Target sequence: MAQRHIEVFTTGCPGCEPAVNLVHEMAGPNCQVVVRDLRSNGDATAKAAEYGITRVPAVVVDGRVAECCTGAHGPTREGLSAAGVGRC

Starting binder sequence: STRELLSNIATAAPEELEGLVYVADAIWLLLARKGKMREARRLKRMVERTIRENHPDEKEMLRMAARLMN

This is the structural model for those sequences.
Amino acid sequence: MAQRHIEVFTTGCPGCEPAVNLVHEMAGPNCQVVVRDLRSNGDATAKAAEYGITRVPAVVVDGRVAECCTGAHGPTREGLSAAGVGRC
Amino acid sequence: STRELLSNIATAAPEELEGLVYVADAIWLLLARKGKMREARRLKRMVERTIRENHPDEKEMLRMAARLMN
Repeated sequence: MAQRHIEVFTTGCPGCEPAVNLVHEMAGPNCQVVVRDLRSNGDATAKAAEYGITRVPAVVVDGRVAECCTGAHGPTREGLSAAGVGRC
Repeated sequence: STRELLSNIATAAPEELEGLVYVADAIWLLLARKGKMREARRLKRMVERTIRENHPDEKEMLRMAARLMN
């Protein structure tokens, strides 16, 4: 099963947009990417709390927070690859 | 953790602060849904104090935190 579920938590901040863009780029068409905006979505808020997220942007792959890819600096290609993004 | 969140807020660059306030609101909502209102109110006070002490020029963020965690 190659389909991965990738969740990107954001507030629409300037640092968040590059993170969302990079995740989309690396995931390609075969990964399921969901962008969860904490500003306007109660489901996003609940999910963030459930995952224990304390910084945005944050990346979650198959229900596991990718710690390498969370925080104001945003994810790197290397970090996303290590977390499984792109192996969909 | 609450400690990690407060540390992130205290050391945040101005552009990071909005996102961290929304993260704090997420944790507050979880505590409130579980009926842990004493803990929720304590979280709110600690977040507001941390913003006030470390980001005195960010009055809008302090107002937003108060509005959200209500």

The target is a bacterial protein with a thioredoxin-like fold, and the binder is a 70-residue minibinder. All structures and binding outcomes here are computed rather than measured.

The site combines target loops, including T11, L38, R39, T54 and R55, with a helix bearing T45 and A49. From the binder's first helix, N8 hydrogen-bonds to target T54. From its second, E16 forms a salt bridge with target R55, while L20, Y22 and V23 rest on the loops and A26, L29 and L30 meet the target helix. The starting design is the first lead.

## Candidate 1: R33Y

It would seem that R33Y leaves predicted affinity about where it was. Binder R33, on the second helix, only grazes target A46, and tyrosine finds no lasting contact, so little appears to be lost or gained. The starting design remains the current lead.

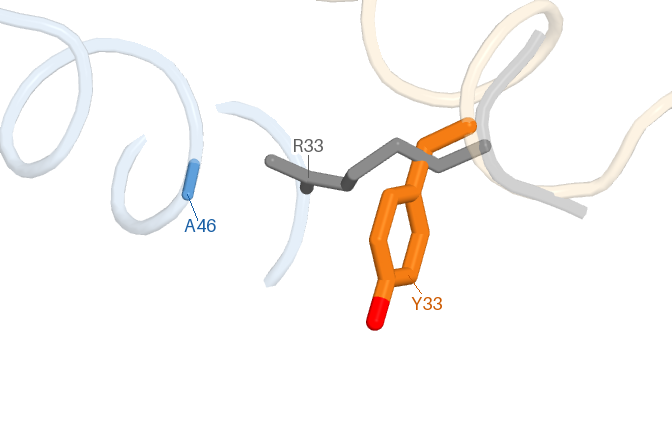
R33Y beside target A46, with the old side chain in gray, the new one in orange and target residues in blue, as in every close-up. Dashes in these pictures mark polar contacts in a single prediction; the text counts only contacts that most of the models share.

## Candidate 2: L30Q

With L30Q, predicted binding improves. Leucine and glutamine at this second-helix position both lie against target A49, so the contacts do not explain the gain. A polar amide may suit a partly exposed spot better. L30Q is carried forward.

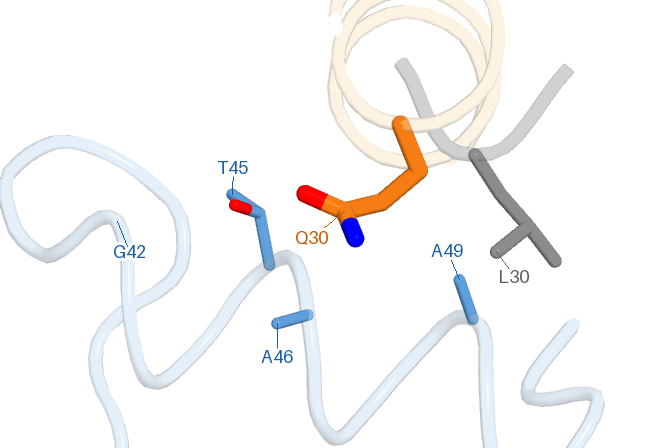
L30Q with target G42, T45, A46 and A49.

## Candidate 3: G19S

Looking at G19S, the computed verdict is unfavorable. Binder G19, early in the second helix, sits lightly by target T11 and V56. Serine hydrogen-bonds to the V56 backbone, but the binder shifts. Its Y22 gains target C13, and its A26 trades T45 for L38 and R39. Meanwhile, binder N8 loses its bond to the T54 backbone and V23 leaves R55. These losses probably outweigh the gains, and glycine stays.

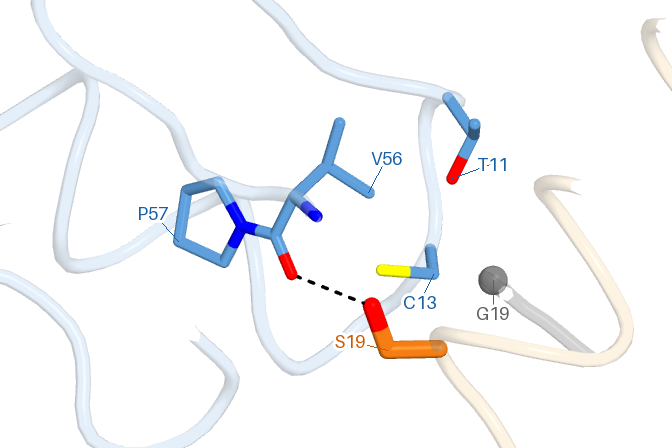
G19S with target T11, C13, V56 and P57.

## Candidate 4: R33L

Under R33L, predicted binding falls sharply. In the current lead, binder R33 skims target G42, T45 and A46; with leucine, the binder cannot be placed reliably. Such light contacts hardly explain the drop, especially as tyrosine was tolerated in the starting design. Arginine is retained.

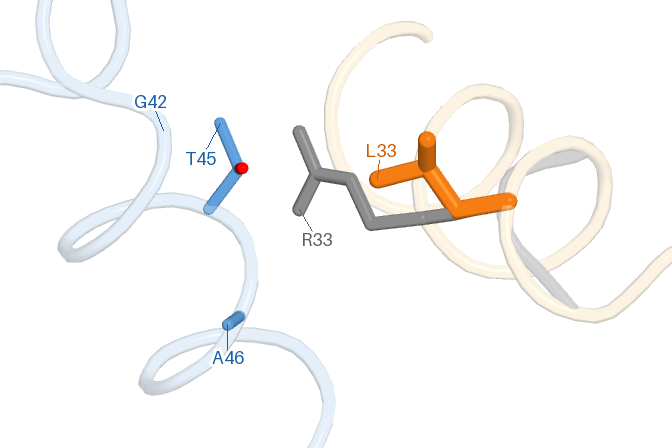
R33L, laid onto the earlier design's pose, with target G42, T45 and A46.

## Candidate 5: G19T

G19T weakens modelled affinity. Threonine presses against target C13 and V56, where glycine makes only glancing contact with T11 and V56, but binder V23 again loses target R55. Filling this gap may disturb neighboring packing. The current lead stands.

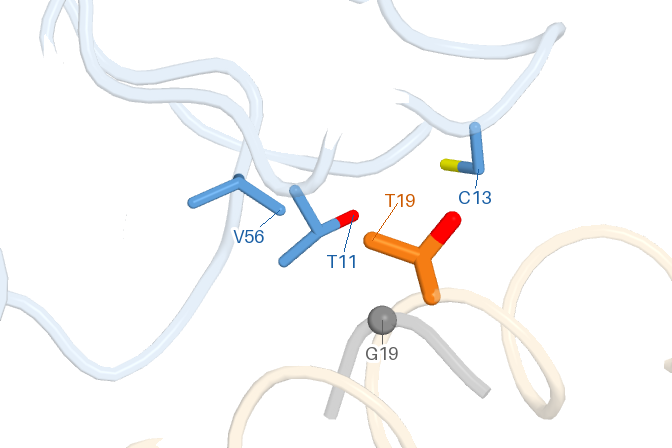
G19T with target T11, C13 and V56.

## Candidate 6: V23L

Put simply, V23L is predicted to make the binder hold less tightly. Binder V23 nestles against target T54 and R55 from the middle of the second helix. Leucine yields no dependable pose, perhaps because its longer side chain crowds a space that fits valine. V23 stays.

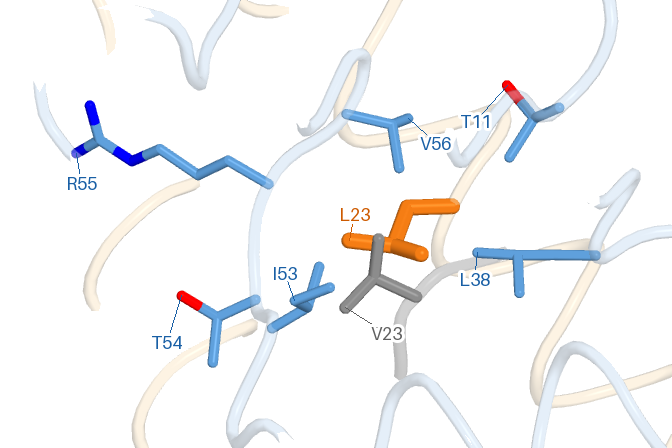
V23L with target T11, L38, I53, T54, R55 and V56.

## Candidate 7: L20F

It would seem that L20F lowers predicted affinity. Binder L20, a turn before V23, leans on target R55, whereas phenylalanine keeps no consistent contact. The rigid ring may fit less readily along the arginine side chain. Leucine is kept.

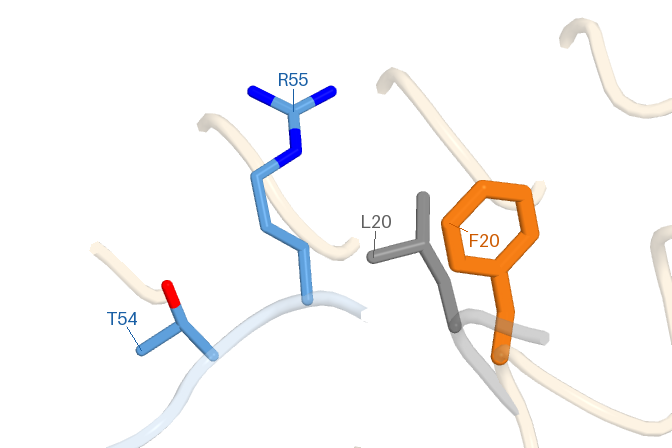
L20F with target T54 and R55.

## Candidate 8: E4Y

With E4Y, computed binding worsens greatly. Binder E4, on the first helix, lies against target T54, and the tyrosine variant has no trustworthy pose. Added bulk or lost charge could be responsible, but this replacement cannot distinguish them. It is discarded.

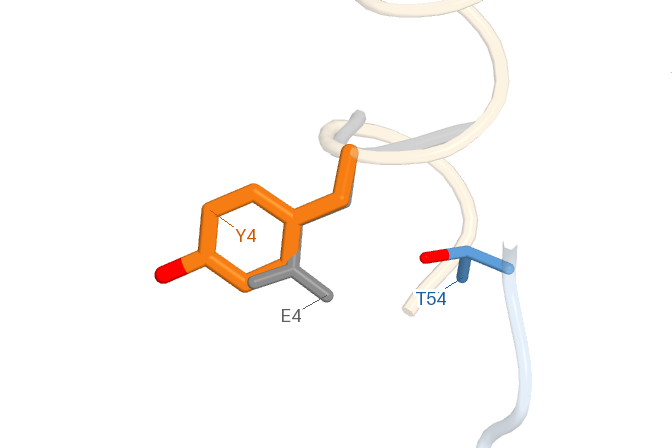
E4Y, laid onto the earlier design's pose, with target T54.

## Candidate 9: A26L

Looking at A26L, the predicted verdict is strongly unfavorable. Binder A26 puts its methyl group against T45 on the target helix. With leucine, no reliable arrangement of the complex emerges, suggesting that the helices meet too closely for a large side chain. Alanine stays.

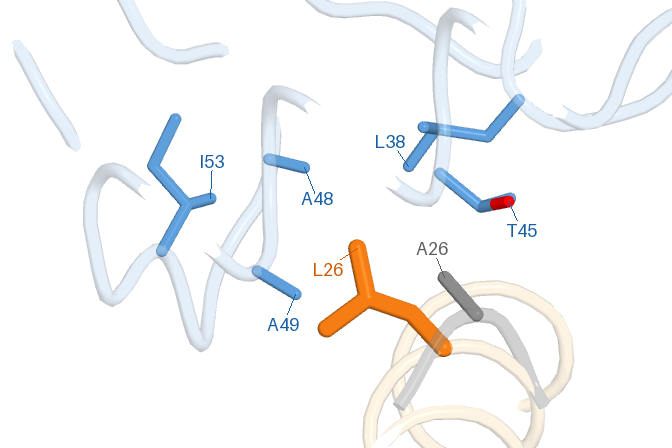
A26L with target L38, T45, A48, A49 and I53.

## Candidate 10: Q30M

Under Q30M, expected binding goes down. Methionine touches target A49 just as binder Q30 does, so the contacts offer no explanation. Like leucine, it is a nonpolar, nonaromatic side chain that fares worse than glutamine here. The current lead keeps Q30.

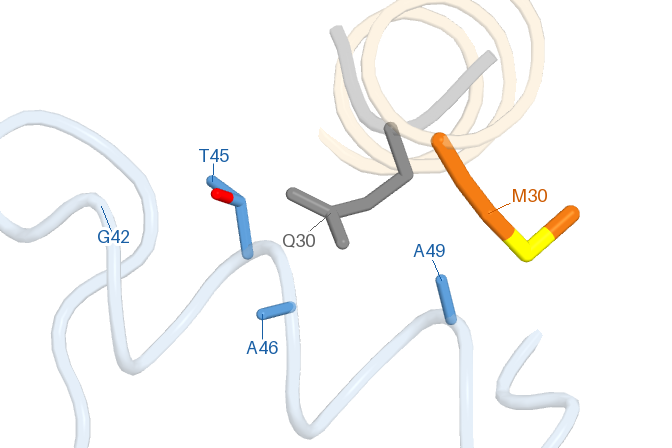
Q30M with target G42, T45, A46 and A49.

## Candidate 11: D25R

D25R improves predicted affinity. Binder D25, on the second helix, has no persistent partner on the target, while the longer arginine reaches a loop and hydrogen-bonds to target N41. That reach probably helps, as might removing a negative charge near target R39. D25R joins L30Q in the current lead.

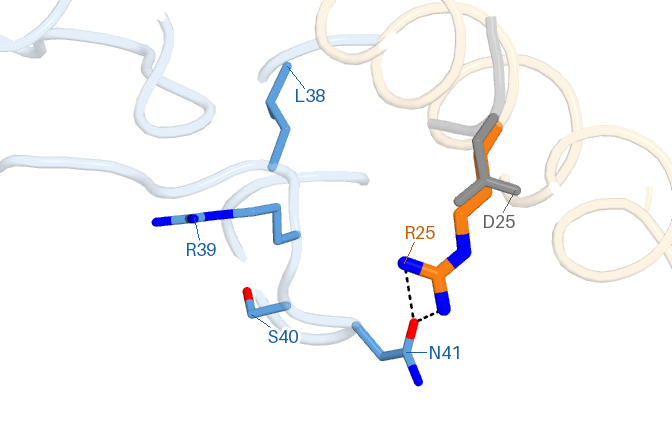
D25R with target L38, R39, S40 and N41.

## Candidate 12: G19S

Put simply, G19S on the current lead is predicted to tighten binding. Where glycine merely brushes target T11 and V56, serine now packs against T11 and hydrogen-bonds to it.

In candidate 3, the same serine bonded to V56 and the binder shifted. The two backgrounds differ only by D25R, so binder R25 may steady a pose in which serine fits. A replacement's value can depend on the rest of the sequence. G19S is carried forward.

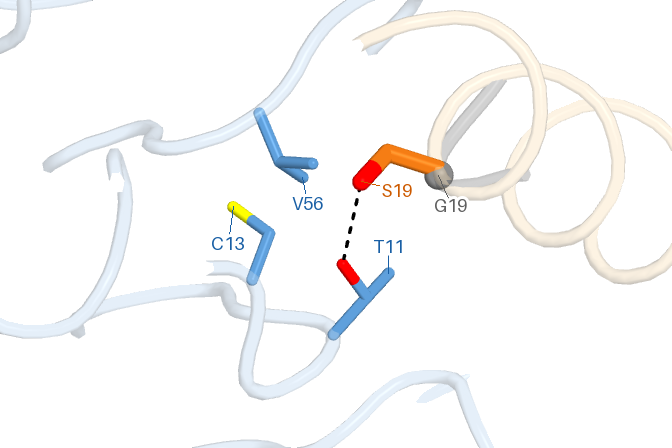
G19S with target T11, C13 and V56.

## Candidate 13: E16D

It would seem that E16D leaves modelled affinity roughly unchanged. Binder E16, near the start of the second helix, pairs with target R55 and rests on A72. The shorter aspartate loses the salt bridge and scarcely reaches A72. The bridge may contribute little, as is common for exposed charge pairs. The current lead keeps E16.

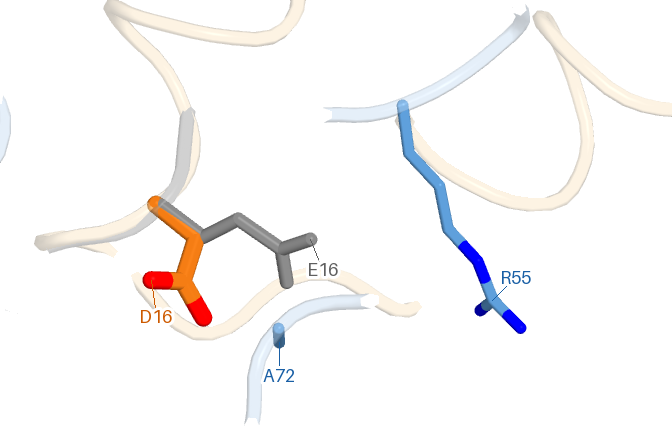
E16D with target R55 and A72.

## Candidate 14: Q30F

With Q30F, predicted binding holds about level. Phenylalanine keeps binder Q30's contact with target A49 and adds E50. That extra packing might offset the loss of polarity, which would explain why the ring matches glutamine when leucine and methionine fall short. Q30 remains.

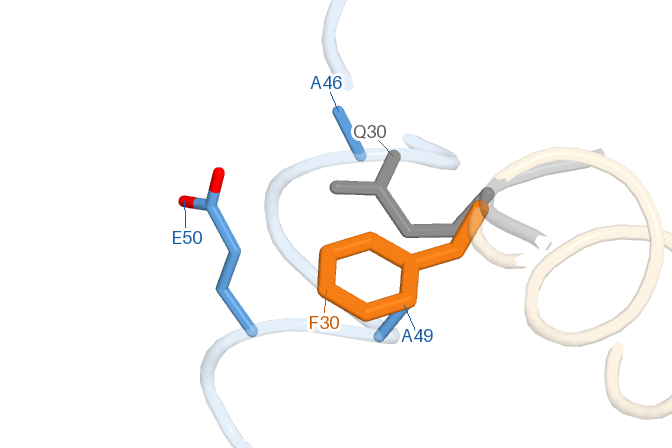
Q30F with target A46, A49 and E50.

## Candidate 15: E16I

Looking at E16I, the computed verdict is neutral. Isoleucine gives up binder E16's salt bridge to target R55 and only grazes A72, again suggesting that the charge pair is dispensable. Binder S19 also loses its hydrogen bond to target T11, so that bond alone may not explain serine's benefit. The current lead is unchanged.

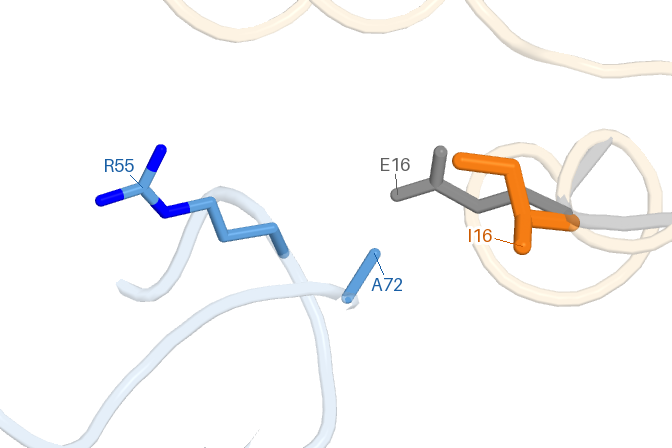
E16I with target R55 and A72.

## Candidate 16: A26N

Under A26N, predicted binding goes down. Asparagine keeps binder A26's packing on target T45, adds packing on L38, and hydrogen-bonds to T45 and the L38 backbone. Binder Q30 also gains T45. However, binder Y22 loses L38, and R33 loses a hydrogen bond it makes to T45 in the current lead. The larger residue seems to gain contacts at its neighbors' expense. Alanine stays.

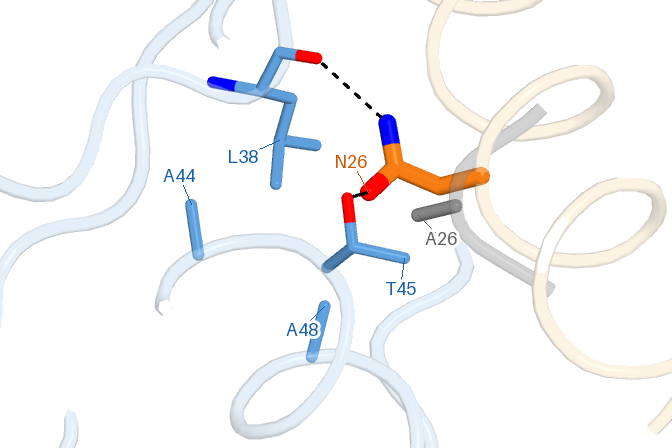
A26N with target L38, A44, T45 and A48.

## The final design

The best design is candidate 12, carrying G19S + D25R + L30Q. It is predicted to bind far better than the start, with a confidently modelled interface.

Final binder sequence: STRELLSNIATAAPEELESLVYVARAIWLQLARKGKMREARRLKRMVERTIRENHPDEKEMLRMAARLMN

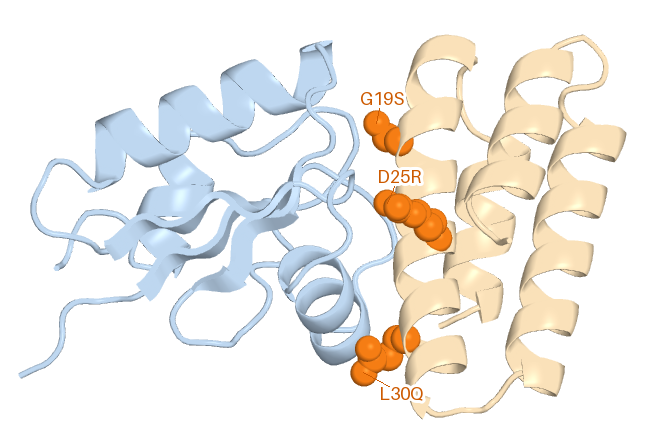
The whole final complex, with the target in pale blue, the binder in pale orange and side chains that differ from the start as orange spheres.

## What this target wants

The predictions favor a close fit around target T54 and R55. Binder E4, L5 and V23 pack against T54, while N8 hydrogen-bonds to it and rests on R55. Along the target helix, binder A26 and L29 cover T45, and Q30 meets A49. Binder Y22 spans target T11, L38 and R39.

Around this core, the models favor hydrogen-bonding side chains. Long arginines serve at binder positions 25 and 33: in the final design, R25 bonds to target N41 and the L38 and R39 backbone, and R33 to T45 and the N41 backbone. A small serine at binder position 19 meets target T11, but is favored only with R25 present. Position 30 prefers glutamine, with phenylalanine about equal, and position 16 tolerates losing its salt bridge.

The predictions argue against added bulk at binder positions 4, 20, 23 and above all 26, where both larger residues fare worse than alanine. They also disfavor leucine at 33, leucine or methionine at 30, and threonine at 19, which was tried only without R25. New contacts appear most useful when they leave the existing ones in place.